A methionine on a helix of the target, a response regulator receiver protein from Gammaproteobacteria, marks the site studied here. With a neighboring leucine and alanine it forms a small nonpolar patch, bordered by serines and charged side chains.

Target sequence: MTTARPTVLLCDDSRALRMLAASQLEEAGFRVVGEAGNGHEAQAQYRALKPDVVLLDLVMPECDGRQALAGILEHDPQAKVVILSSLGAQSDIEHCLRSGARSYLQKPIDPEVMERVLREVLA

Starting minibinder, 85 residues: MKPVSPRVRRDFLAEVRRERGRYTPRADAFVRRELARFLRENGLRLPEDIQEAVRVVAERAVRKGRFEMLQAAFEDAVETLRRRQ

This is the structural model for those sequences.
């Protein structure tokens, strides 16, 4: 269908992290089509944009990433969601993977690891 | 939170121009010094983990010549540290 760059929805309450990740994604051949700072926004943006993949932080105000993951997958069971996590969040990561997340990335994001993980998820 | 001084933006852009966007030890020293000053003006101390998180963003901010990235990192540092208190 399209030969366009894969589309990404970035979900994290840190504006600086979103700017950094967006720059890294663009260099790696991805296109950031939307951003969200909480889980409610993440769910709304997913429905509006239908991105190829979602990068979803677990810790966000109001509606956290676990709630957002559940809501996104309830809406679209084929959604490709990659969790962003801090060091030491292994039980949260494991729970999210059991709930349908496709993979995870550890913060701070290594651009080479990010590209590899996203390409594997989209393959 | 007290705003980032206009002087910091001016000096950042001068640093970017001087080194053609390279993140040198001089640029790192500038970022560390200005972050510490910014946190101190907001009543906070600079822990090593925050310095490292900001440095990661700052490297790209300098390479891209984008002061707003550095500013965002400074502001995020304040918010993070206030949540710890």
């Amino acid at each position: 269908m399209t030969t366009a760059r894969p589309t990404v929805l970035l979900c994290d309450d840190s504006r600086a992290l979103r700017m950094l990740a967006a720059s890294q994604l663009e260099e790696a051949g991805f296109r950031v089509v939307g951003e969200a700072g909480n889980g409610h926004e993440a769910q709304a943006q997913y429905r509006a944009l239908k991105p190829d993949v979602v990068l979803l932080d677990l810790v966000m105000p109001e509606c956290d990433g676990r709630q957002a993951l559940a809501g996104i997958l309830e809406h679209d069971p084929q959604a490709k969601v990659v969790i962003l996590s801090s060091l030491g969040a292994q039980s949260d990561i494991e729970h999210c993977l059991r709930s349908g997340a496709r993979s995870y990335l550890q913060k701070p994001i290594d651009p080479e690891v990010m590209e590899r993980v996203l390409r594997e998820v989209l393959a | 939170m007290k705003p980032v001084s206009p002087r910091v933006r001016r000096d950042f852009l001068a640093e970017v121009r001087r080194e053609r966007g390279r993140y040198t030890p001089r640029a790192d020293a500038f970022v560390r010094r200005e972050l510490a000053r910014f946190l101190r003006e907001n009543g906070l101390r600079l822990p090593e983990d925050i310095q490292e998180a900001v440095r990661v963003v700052a490297e790209r901010a300098v390479r891209k010549g984008r002061f707003e990235m550095l500013q965002a990192a400074f502001e995020d540092a304040v918010e993070t540290l206030r949540r710890r208190q």

All structures and shifts in binding described here are computed, and none has been checked by experiment. Each step makes a substitution in the binder and compares it with the reference, the best design so far, which at first is the starting design.

## Step 1: R66K

Binder R66, in a loop, only grazes target M19. What happens when lysine takes its place?

Prediction: Binding is about the same, and the reference stays. K66 makes no lasting contact with the target, so arginine's glancing touch seems dispensable.

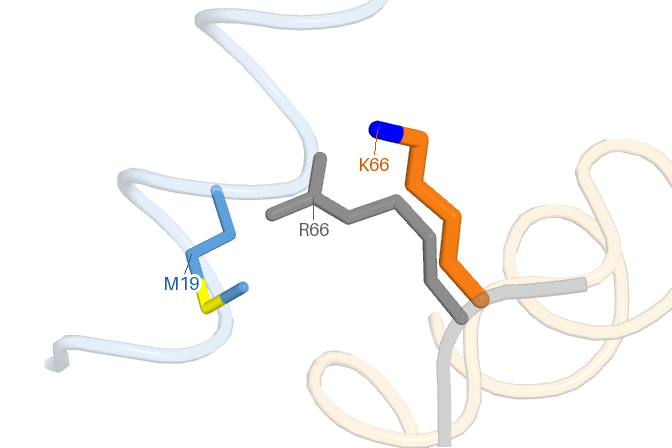
R66K beside target M19, with the old side chain in gray, the new one in orange and the target in blue. Only one of the repeated predictions is pictured each time, with dashes for its possible hydrogen bonds; some don't hold up in repeat predictions, and the text doesn't count them.

## Step 2: A72D

On binder helix 4, A72 rests against target A16. How does aspartate fare here?

Prediction: Binding is weaker, and the variant has no reliably modelled placement on the target. A larger, charged group is probably hard to accommodate against a nonpolar methyl group.

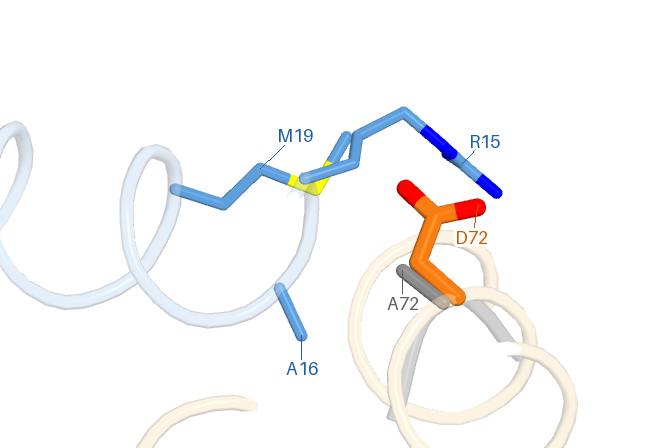
A72D overlaid on the reference pose, with target R15, A16 and M19.

## Step 3: K64R

K64, on binder helix 3, forms a salt bridge with target E27. What does a different positive side chain do?

Prediction: It weakens binding and leaves the bound arrangement uncertain. Since the charge is preserved, lysine's size or geometry may also matter.

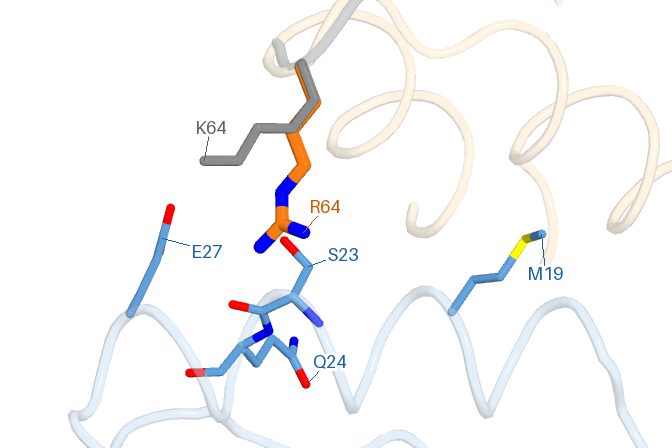
K64R overlaid on the reference pose, with target M19, S23, Q24 and E27.

## Step 4: R66S

Binder R66 has just its slight contact with target M19. Does shortening it to serine matter?

Prediction: Binding weakens, and no dependable complex emerges. Because lysine is tolerated, this loop position may prefer a long, positive side chain.

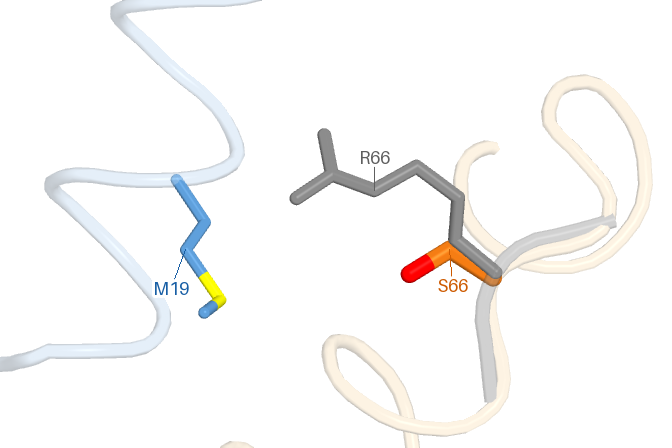
R66S overlaid on the reference pose, with target M19.

## Step 5: E79V

E79, on binder helix 4, has no persistent contact with the target. What comes of trading it for valine?

Prediction: Binding is essentially unchanged. V79 does not engage the target either, and the reference keeps its glutamate.

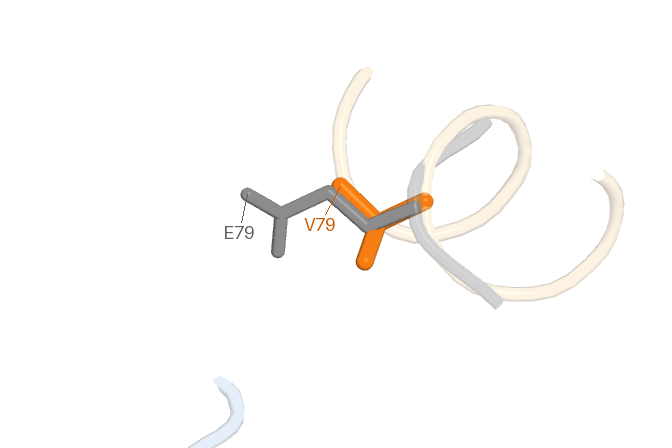
E79V, with no target residue near enough to draw.

## Step 6: D76S

D76, on binder helix 4, lies against target S14 and hydrogen-bonds to it and to the backbone of target A16. How does serine compare?

Prediction: Binding is much weaker, with no trustworthy pose. Aspartate's carboxylate suits the free backbone NH groups at the start of a helix, and serine probably lacks the reach and charge to replace it.

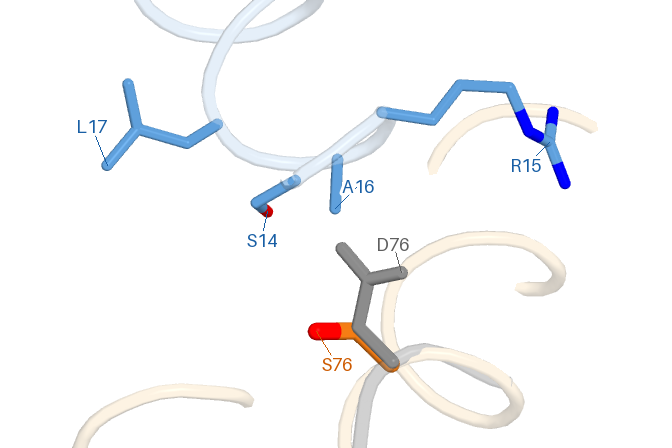
D76S overlaid on the reference pose, with target S14, R15, A16 and L17.

## Step 7: K64A

Binder K64 pairs with target E27. What follows from trimming it to alanine?

Prediction: The result is weaker binding and an unresolved docking position. Alanine cannot form the salt bridge. Together with step 3, this suggests that both lysine's charge and its shape count.

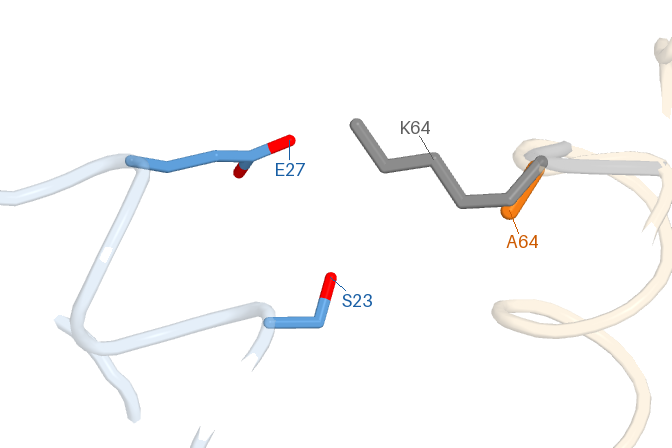
K64A overlaid on the reference pose, with target S23 and E27.

## Step 8: V57Y

V57, on binder helix 3, just brushes target L20. What does a large aromatic ring do here?

Prediction: Tyrosine makes binding weaker. Its contacts cannot be assigned with confidence, but the ring may be too bulky for the space.

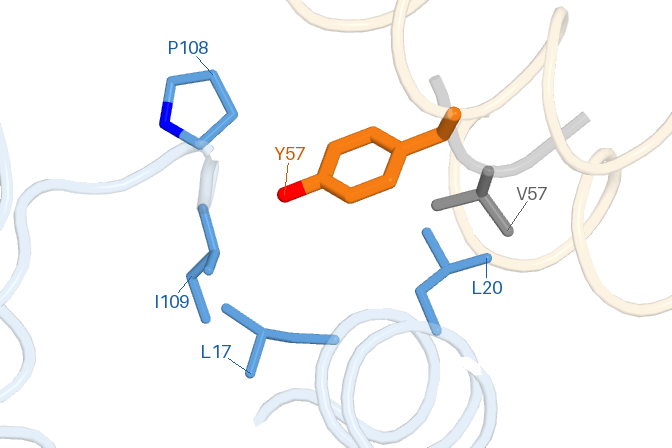
V57Y with target L17, L20, P108 and I109.

## Step 9: E68M

E68, on binder helix 4, leans on target M19. What if a methionine faces that methionine?

Prediction: Binding becomes far weaker, and the complex cannot be modelled reliably. The contact with target M19 does not explain so large a loss. Glutamate may offer both a carbon stem for packing and a useful charge.

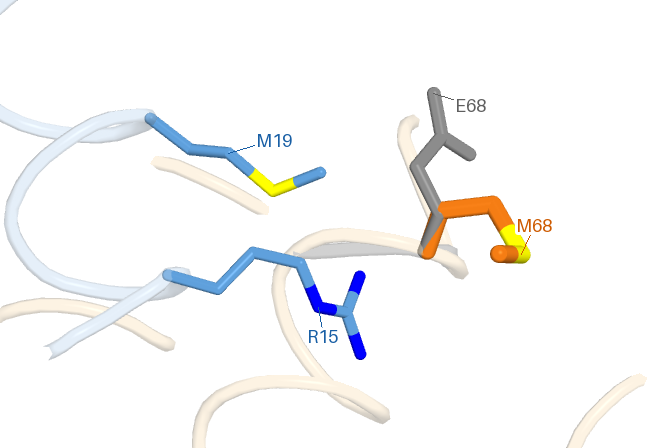
E68M overlaid on the reference pose, with target R15 and M19.

## Step 10: E75Q

E75, on binder helix 4, makes a salt bridge with target R15. How does glutamine, similar in shape but neutral, perform?

Prediction: It gives weaker binding and a doubtful pose. The likely cause is the lost attraction to the target's arginine.

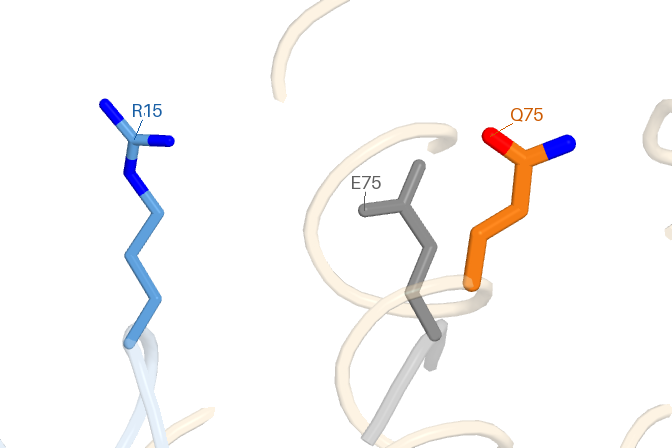
E75Q with target R15.

## Step 11: A53M

A53, on binder helix 3, has no consistent target contact. What is the effect of a longer nonpolar side chain?

Prediction: Binding is stronger, and the A53M design becomes the reference. M53 has no consistent target contact either, so contacts do not explain the gain. An effect on the binder's own packing is possible.

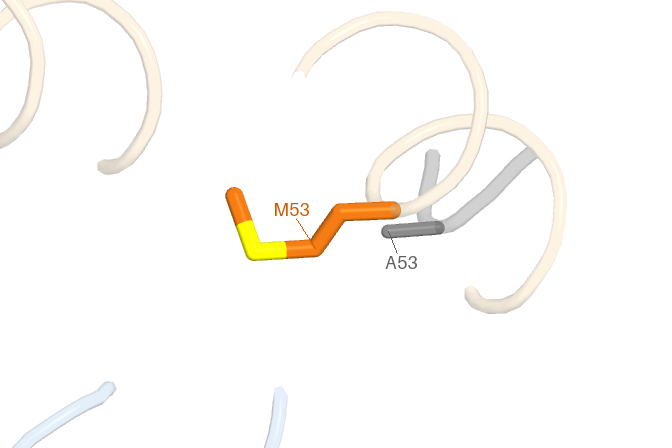
A53M, with no target residue near enough to draw.

## Step 12: R60L

R60, on binder helix 3, lies across target L20, S23 and Q24, with a hydrogen bond to S23 and a salt bridge to target E27. What does leucine do in its place?

Prediction: Leucine weakens binding. L60 touches only target L20, and binder E68 loses its contact with target M19. Nonpolar packing alone apparently cannot replace the polar interactions.

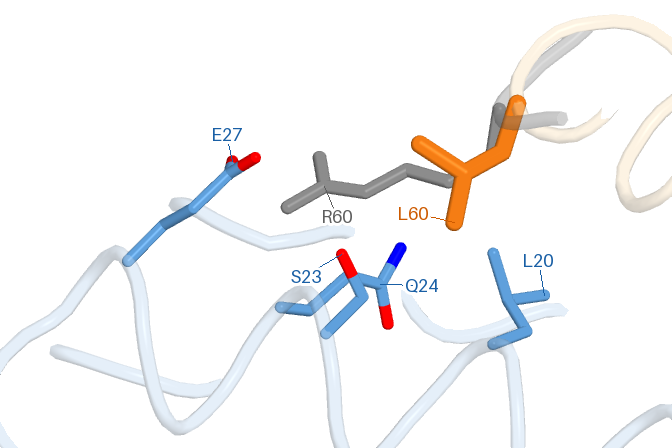
R60L with target L20, S23, Q24 and E27.

## Step 13: R83Q

R83, on binder helix 4, makes marginal contact with target D13. Does removing its charge change anything?

Prediction: Binding holds about level, and the reference stands. Q83 has no stable target contact, which suggests that this edge position contributes little in this design.

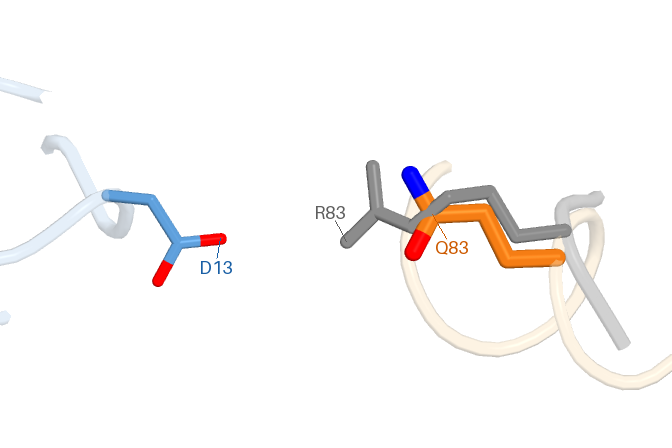
R83Q with target D13.

## Step 14: E79V

Binder E79 still makes no lasting target contact. What does valine do now that the reference carries A53M?

Prediction: This time binding is stronger, making A53M/E79V the reference. V79 gains no regular partner on the target, so the contacts offer no explanation. The contrast with step 5 suggests that a substitution's effect can depend on the rest of the sequence.

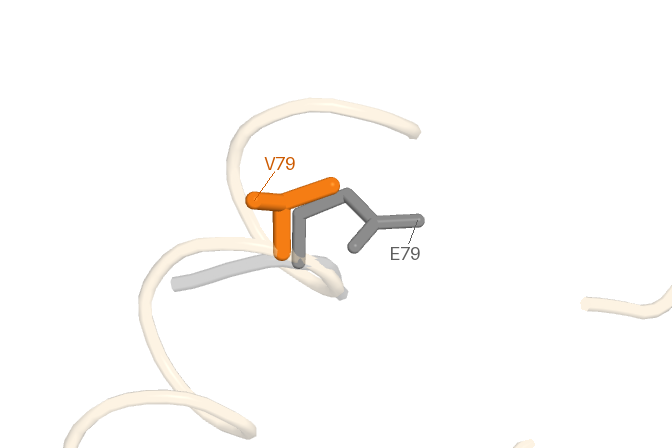
E79V, again with no target residue near enough to draw.

## Step 15: R66W

Binder R66 now skims target M19 and S23. How does tryptophan fare in this loop?

Prediction: Binding is weaker. W66 does settle against target M19, but binder M69 loses its packing with target L20, and binder D76 with target A16. The ring may win its own contact by shifting the rest of the interface.

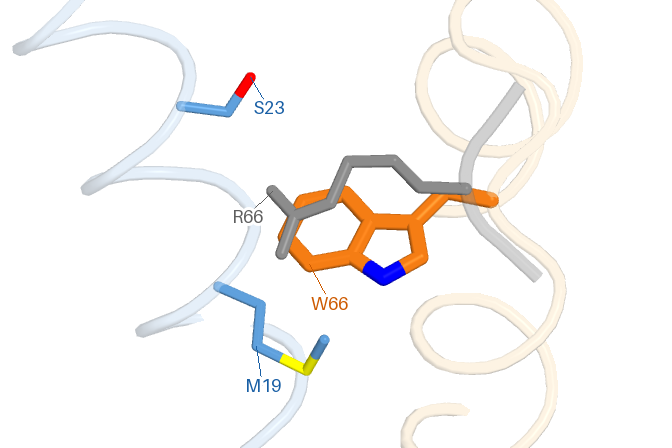
R66W with target M19 and S23.

## Step 16: R60E

Binder R60 contacts target L20, S23 and Q24, hydrogen-bonds to the side chain and backbone of S23, and pairs with target E27. What happens when its charge is reversed?

Prediction: Binding strengthens, and A53M/R60E/E79V becomes the reference. E60 keeps the packing with target L20 and S23 and a hydrogen bond to S23, though it sits near the like charge of target E27. Binder K64 gains a hydrogen bond to target S23, while binder D76 stops packing against target A16.

Arginine and glutamate both bond to target S23 and leucine cannot, so that bond may matter more here than the salt bridge. Glutamate may also help position binder K64.

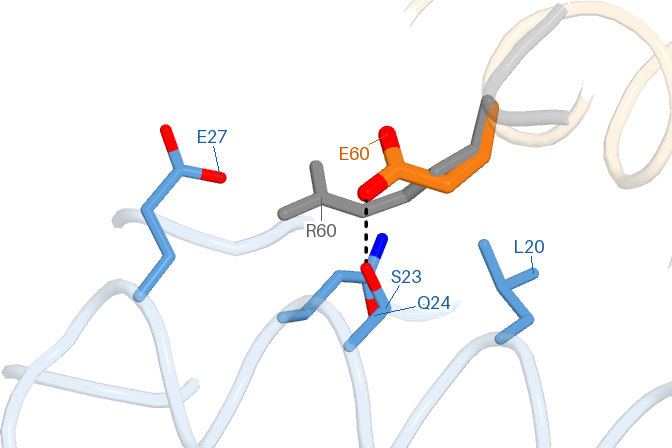
R60E with target L20, S23, Q24 and E27.

## Step 17: E75W

Binder E75 holds its salt bridge with target R15. What if tryptophan, whose ring can stack on arginine, replaces it?

Prediction: Weaker binding follows. W75 finds no steady partner on the target. As with glutamine, the missing negative charge is the probable reason.

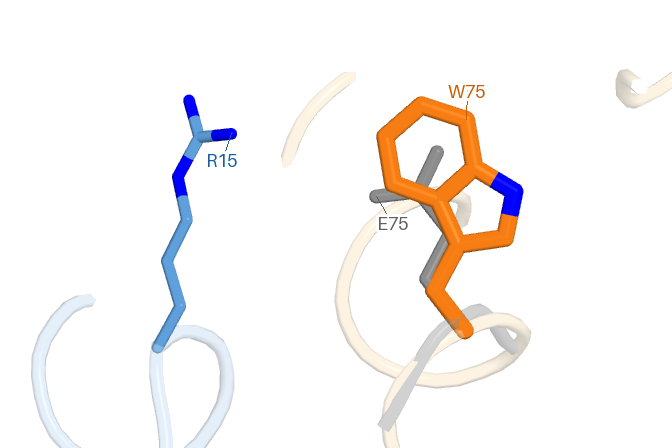
E75W with target R15.

## Step 18: V57A

In this reference, binder V57 sits against target A16. What does a smaller side chain do?

Prediction: Binding is far weaker. A57 scarcely reaches target A16, and binder E60 loses its packing with target S23. Since tyrosine is also unfavorable, the position seems to need a medium-sized side chain.

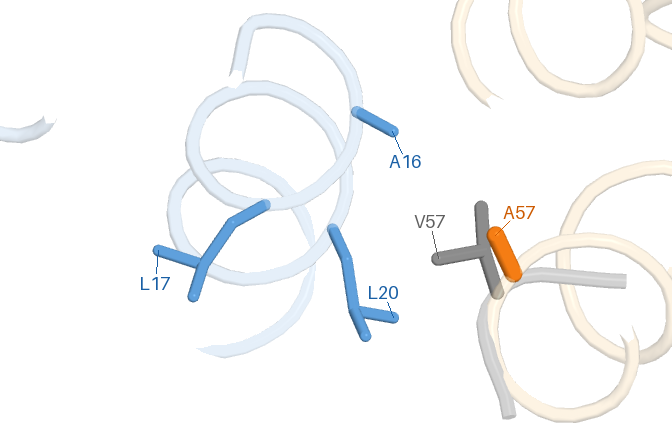
V57A with target A16, L17 and L20.

## Step 19: D76S

Binder D76 now touches target S14 and hydrogen-bonds to it and to the backbone of target R15 and A16. How does serine do in this setting?

Prediction: Binding weakens, though less sharply than in step 6. S76 keeps only the backbone bond to target A16. A new contact between binder V57 and target L20 apparently cannot make up for the lost bonds.

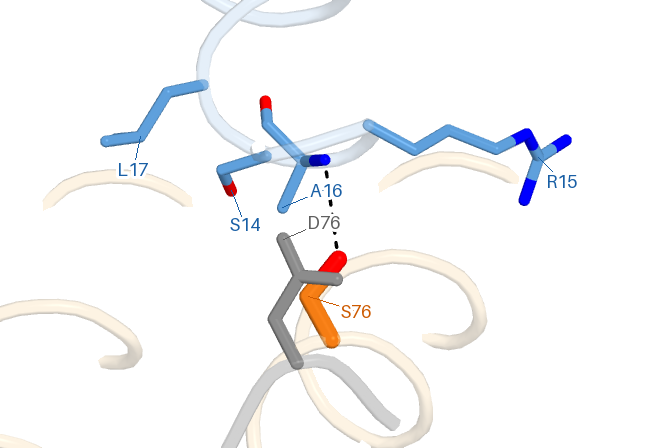
D76S with target S14, R15, A16 and L17.

## What the target wants

The best design is A53M/R60E/E79V, with predicted binding much stronger than that of the starting design and a confidently modelled interface.

Final sequence: MKPVSPRVRRDFLAEVRRERGRYTPRADAFVRRELARFLRENGLRLPEDIQEMVRVVAEEAVRKGRFEMLQAAFEDAVVTLRRRQ

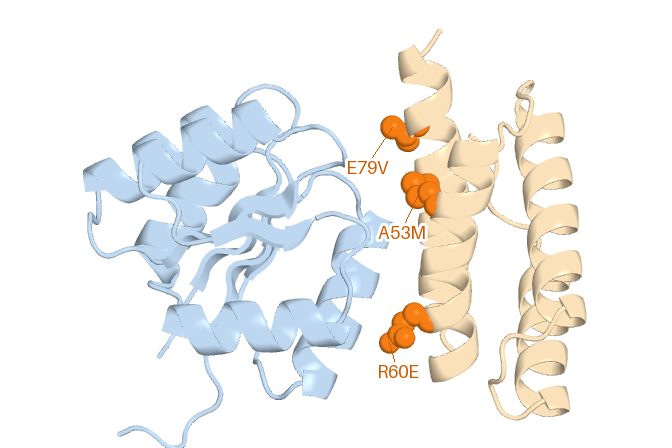
The whole final complex, with the target in pale blue, the binder in pale orange and the A53M/R60E/E79V side chains as orange spheres.

The predictions favor close packing over the target's nonpolar patch. Binder V57 and A72 meet target A16, binder E68 lies on target M19, and binder M69, never varied, covers target M19 and L20.

Around that patch they favor specific polar partners. At one end, binder D76 bonds to target S14 and the adjoining backbone, and binder E75 pairs with target R15. At the other, binder E60 and K64 both bond to target S23, and K64 pairs with target E27. The final model also shows binder R63 with target E27, binder R83 with target D13 and binder V56 with target P108, though no step establishes their worth. Binder M53 and, alongside it, V79 are favored without steady target contact.

The changes that the predictions argue against in the binder are enlarging or shrinking V57, putting aspartate at 72, exchanging K64 even for arginine, making position 60 purely nonpolar, swapping the long positive residue at 66 for a small or aromatic one, and giving up the acidic side chains at 68, 75 and 76.